Client: The target is a pyridoxamine 5'-phosphate oxidase family protein from Thermodesulfobacteriota.

Target sequence: MLETIRELLRTHDMCVLATTAGDQPHCSLMAYVCDHAARHVYMVTFRDSVKFRNLSQNPAVSLLVDTRETHGKTRRGETRALTASGVYEPLSKPVERAEVTSRLLAAHPHLEVFLQSDAAEIIAVRLTSFLLMDGLTDATFHELP

Starting minibinder: SEEELEEIREQFRQASEEAVKAGSKDAWEELIASLEEKAEETESPEIAKLYREQKNDLSSMIN

Consultant: All structures and binding effects here are computed rather than measured.

Client: What does Leu58→Glu do? This binder leucine, in helix 3, rests against target Phe114.

Consultant: The calculation disfavors it. The variant has no reliable pose, but a charge probably suits that aromatic surface poorly.

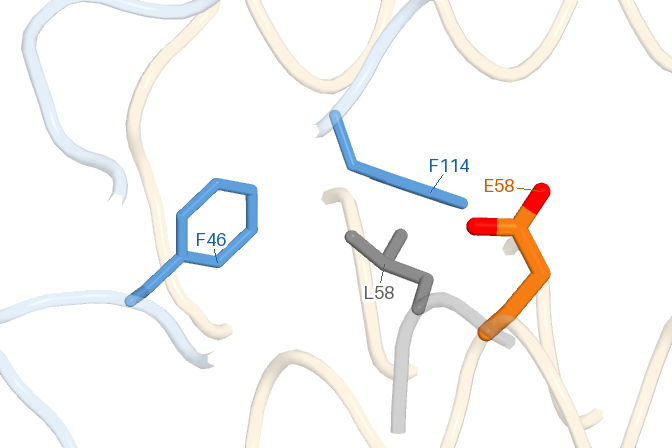
Leu58→Glu, with the old side chain gray, the new one orange, and target Phe46 and Phe114 blue. Here and below, any dashes link polar atoms that lie close in one sampled model; a bond that most other predictions lack is treated as absent in the text.

Client: And Asn63→Trp? The binder's terminal residue makes backbone hydrogen bonds to target Val50 and Lys51.

Consultant: Predicted binding is weaker. The placement is uncertain, so crowding by the large ring is only a guess.

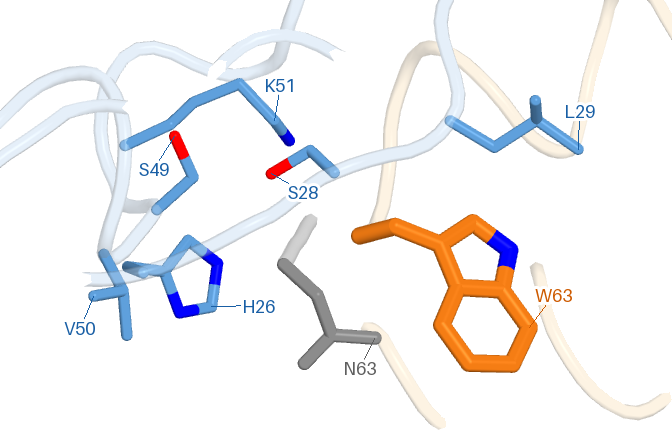
Asn63→Trp near target His26, Val50 and Lys51.

Client: What about Ser16→Ala in helix 1, where the serine just grazes target Val113?

Consultant: The modelled interaction is essentially unchanged. Alanine packs against Val113 without evident benefit, so the starting design remains the template for the next mutation.

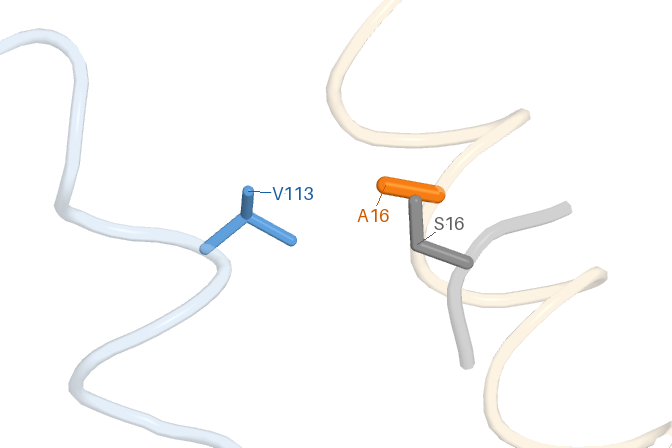
Ser16→Ala beside target Val113.

Client: Lys25→Glu reverses a charge in helix 2, at a position with no stable target contact. Does it matter?

Consultant: Predicted binding stays about level, and lysine is kept. Glutamate also lacks a stable contact, and new packing elsewhere, on target His110 and Met14, brings no net gain.

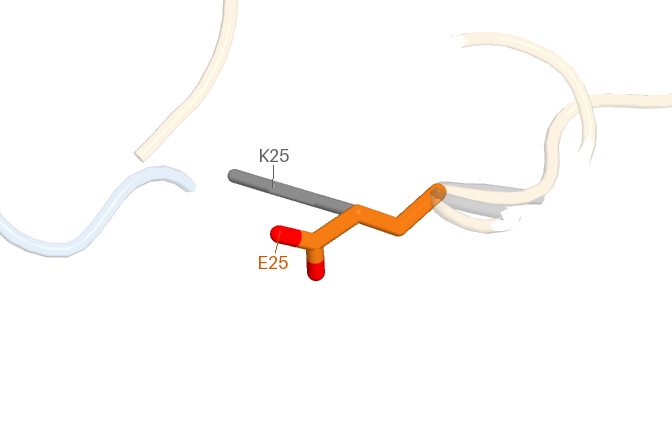
Lys25→Glu, with the old binder overlaid on the new pose and no target residue close enough to draw.

Client: How does Arg13→Glu fare? The arginine, in helix 1, lies against target Val113.

Consultant: The modelled interaction gets weaker, and no dependable pose emerges. Arginine's long hydrocarbon stem may cover the valine better, or the charge reversal may hurt.

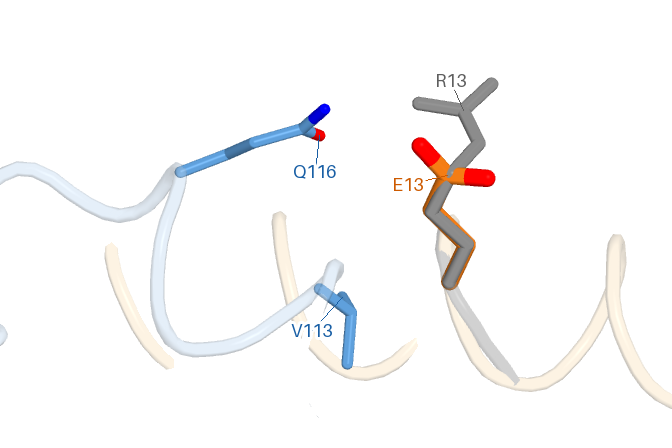
Arg13→Glu overlaid on the earlier design's pose, near target Val113 and Gln116.

Client: Next door, binder Phe12 touches target Val113 and Phe114. What happens with Phe12→Ile?

Consultant: It is predicted to bind more weakly. Its geometry is unresolved, though a smaller, branched side chain plausibly cannot cover the same patch.

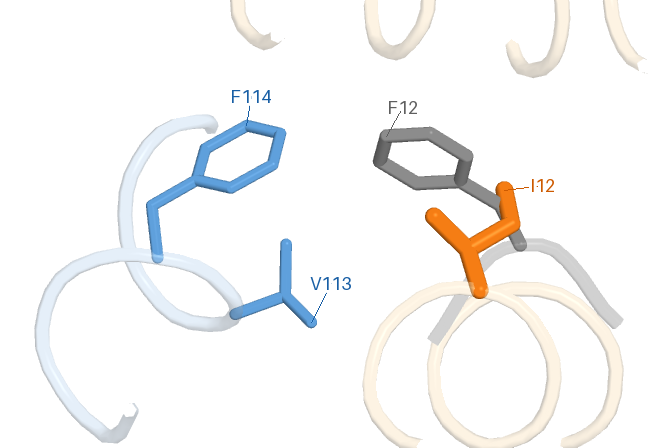
Phe12→Ile beside target Val113 and Phe114.

Client: And Met61→Trp? This helix 3 methionine nestles among target Val44, Thr45, Phe46 and Phe114, its backbone hydrogen bonding to Thr45 and Phe46.

Consultant: The variant is disfavored and cannot be placed with confidence. A rigid indole is probably too bulky for the space that flexible methionine fills.

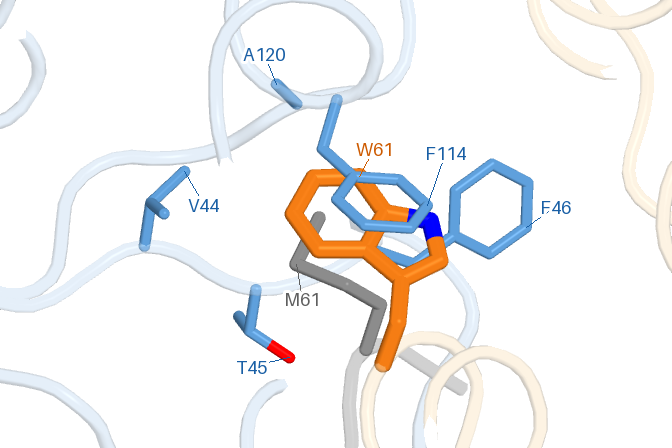
Met61→Trp among target Val44, Thr45, Phe46 and Phe114.

Client: What about Trp28→Tyr in helix 2, where tryptophan leans on target Phe46?

Consultant: This variant is predicted to bind far more tightly and becomes the template. Tyrosine keeps the Phe46 contact, while binder Phe12, Glu17 and Val20 gain packing on target His110, Val113 and Phe114, respectively. The smaller ring may let helix 1 settle closer.

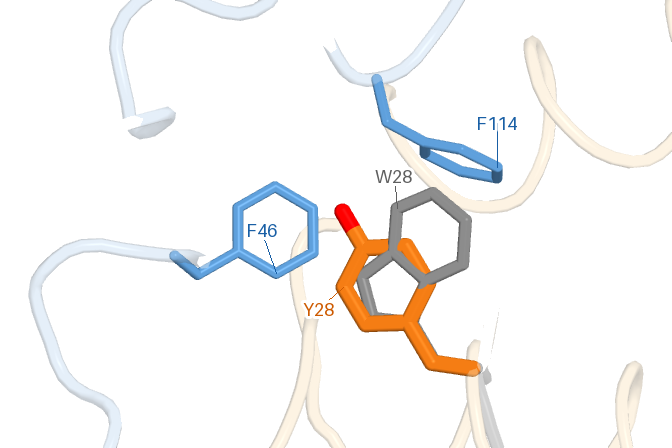
Trp28→Tyr near target Phe46 and Phe114, with the old binder overlaid on the new pose.

Client: In this template, binder Met61 also reaches target Leu111. What does Met61→Leu do?

Consultant: It weakens the modelled interaction. Leucine keeps the same partners, but binder Ser60 loses its backbone hydrogen bond to target Thr45. Branching may nudge the end of the helix out of position.

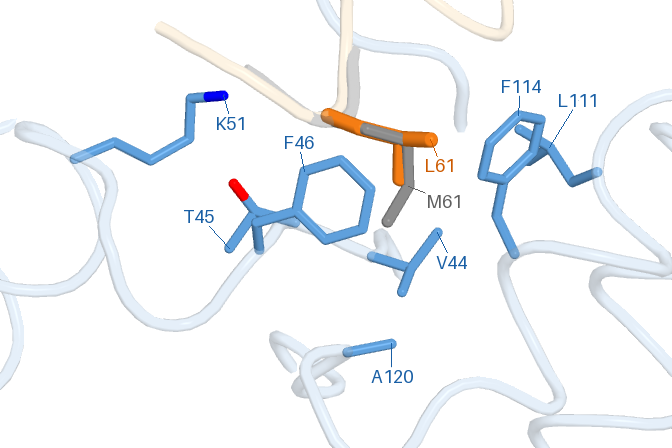
Met61→Leu among target Val44, Thr45, Phe46, Leu111 and Phe114.

Client: And Ser60→Val? This helix 3 serine touches target Met30, bonds through its hydroxyl to the backbone of target Ala31, and through its backbone to target Thr45 and Lys51.

Consultant: The calculation strongly disfavors it and gives no trustworthy pose. Valine lacks the hydroxyl, and its bulk probably disturbs the neighboring hydrogen bonds.

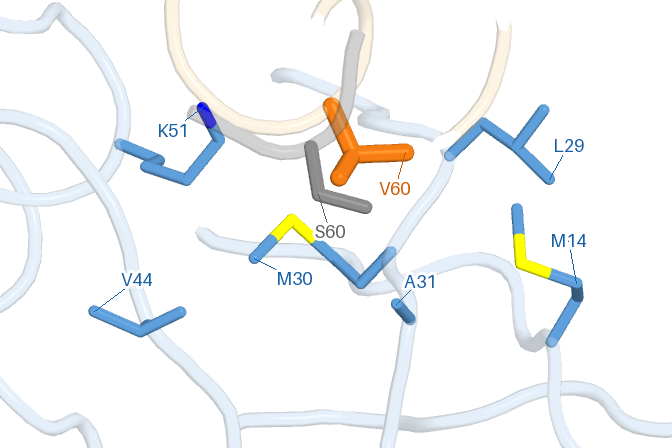
Ser60→Val near target Met30, Ala31 and Lys51.

Client: How about Asn63→Met? The template's asparagine shares a backbone hydrogen bond with target Lys51.

Consultant: Weaker binding is predicted. The methionine backbone bonds to target His26 instead, suggesting that a larger nonpolar residue repositions the tail.

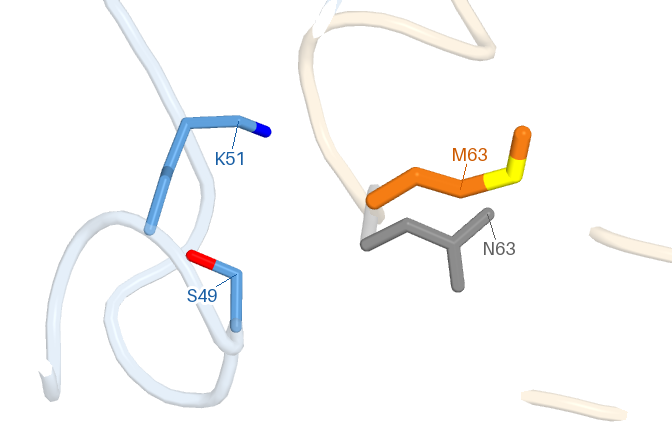
Asn63→Met beside target Ser49 and Lys51.

Client: Binder Asp57, in helix 3, packs against target His108, His110 and Leu111 and hydrogen bonds to His108. What follows from Asp57→Gln?

Consultant: The modelled interaction gets much weaker. Glutamine leaves His108, bonds to His110 and still touches Leu111. Binder Phe12 and Gln54 lose their packing on His110, and binder Ser60 loses target Met30, so the longer polar side chain may displace its neighbors.

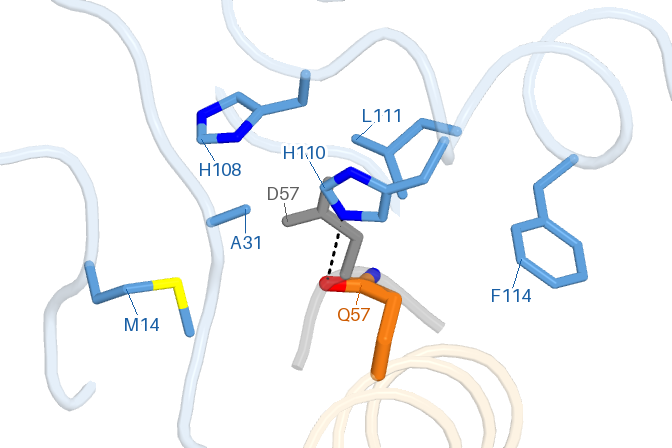
Asp57→Gln near target His108, His110 and Leu111.

Client: And Asp57→Ile, replacing that same hydrogen-bonding aspartate?

Consultant: It is favored by the calculation and joins the template. Isoleucine gives up target His108 but packs against His110, Leu111 and Phe114. Binder Gln54 gains a hydrogen bond to His110 and binder Asn56 meets target Leu29, although binder Met61 loses Leu111. This largely nonpolar patch seems to reward hydrophobic packing over aspartate's hydrogen bond.

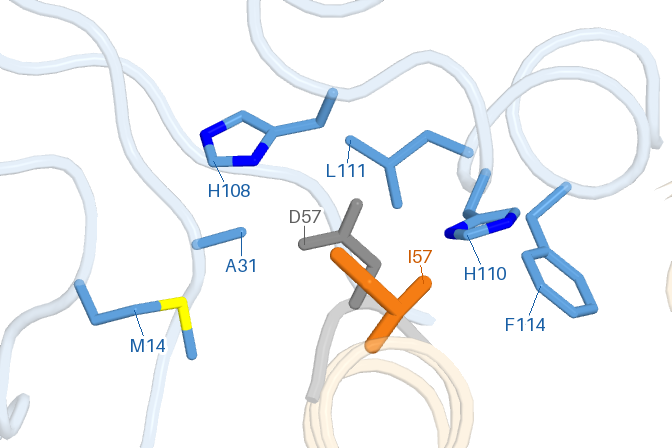
Asp57→Ile near target His108, His110, Leu111 and Phe114.

Client: What does Tyr28→Val do, with the tyrosine resting on target Phe46?

Consultant: Predicted binding falls sharply. Valine makes no lasting target contact, binder Phe12 loses target Phe114, and binder Gln54 loses target His110. A new salt bridge from binder Lys49 to target Glu69 does not compensate. Valine is probably too short.

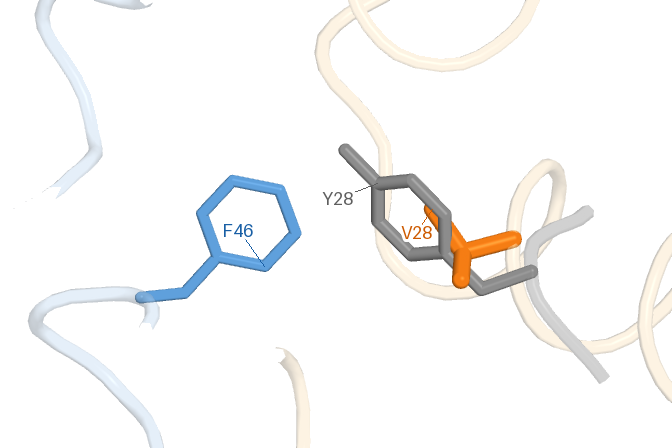
Tyr28→Val beside target Phe46.

Client: With Ile57 in the binder, how does Met61→Leu fare? Methionine now touches target Val44, Thr45, Phe46 and Phe114.

Consultant: Here it is heavily disfavored. Leucine keeps those contacts and adds target Leu111, but binder Ile57 loses Phe114 and binder Gln54 loses its hydrogen bond to target His110. Again, leucine's shape appears to cost its neighbors.

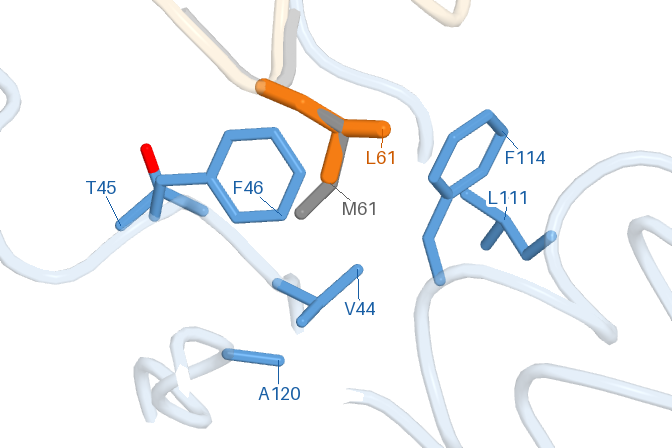
Met61→Leu among target Val44, Phe46, Leu111 and Phe114.

Client: And Leu58→Val, where leucine contacts target Phe114?

Consultant: The modelled interaction gets stronger, and valine is carried forward. It touches the same ring, so the contacts do not explain the gain. A compact side chain that stays nonpolar may simply fit better.

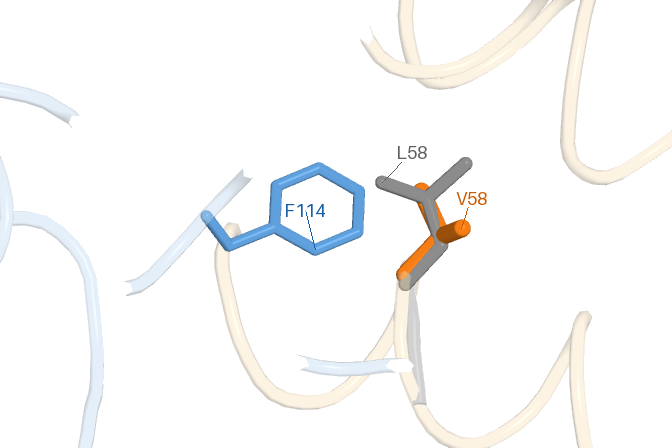
Leu58→Val beside target Phe114.

Client: What about Tyr28→Trp in this template? Tyrosine still sits against target Phe46.

Consultant: It is predicted to bind far more weakly. Tryptophan reaches target Phe46 and Phe114, but binder Val58 loses Phe114 and binder Ile57 loses target His110. The larger ring may push helix 3 aside.

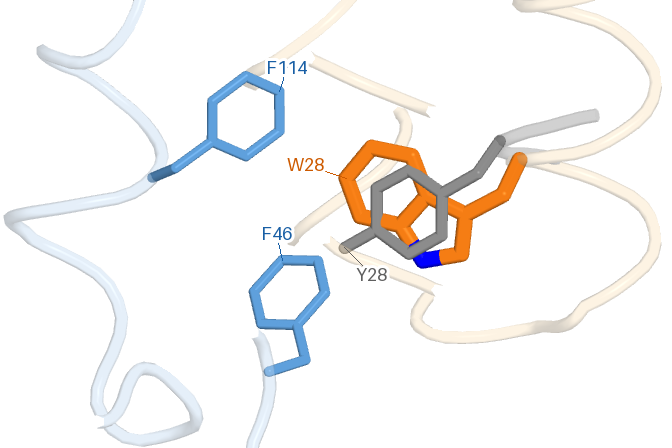
Tyr28→Trp near target Phe46 and Phe114.

Client: Which design ranks highest overall?

Consultant: The one carrying Trp28→Tyr + Asp57→Ile + Leu58→Val. Its interface is confidently modelled, and it is predicted to bind far more tightly than the start.

Final sequence: SEEELEEIREQFRQASEEAVKAGSKDAYEELIASLEEKAEETESPEIAKLYREQKNIVSSMIN

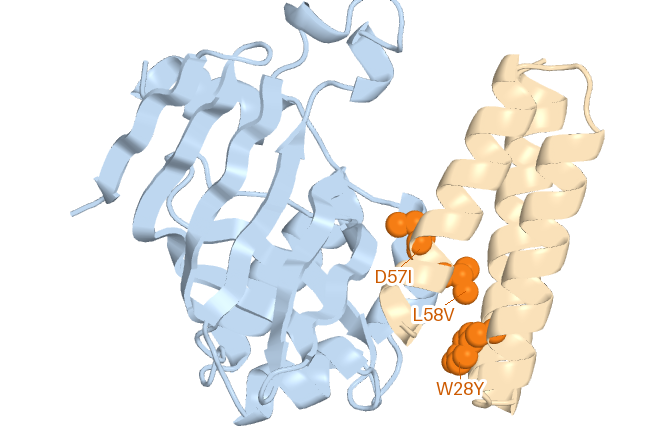
The final complex, with the target pale blue, the binder pale orange and side chains that differ from the start as orange spheres.

Client: What does this target want from a binder?

Consultant: The predictions favor closely fitted, mostly nonpolar coverage of target Phe46 and the helical patch of His110, Leu111, Val113 and Phe114. On the binder, that means phenylalanine at 12, tyrosine at 28, isoleucine at 57, valine at 58 and flexible, unbranched methionine at 61. They also favor keeping binder Arg13, along with the small polar Ser60 and Asn63, where the binder's end hydrogen bonds to target Thr45 and Lys51.

They disfavor glutamate at binder positions 13 and 58, glutamine at 57, isoleucine at 12, leucine or tryptophan at 61, and larger nonpolar residues at 60 and 63. At 28, valine appears too small and tryptophan too large. Judge each mutation by its neighbors too, since a side chain can gain contacts while the modelled interaction as a whole gets weaker.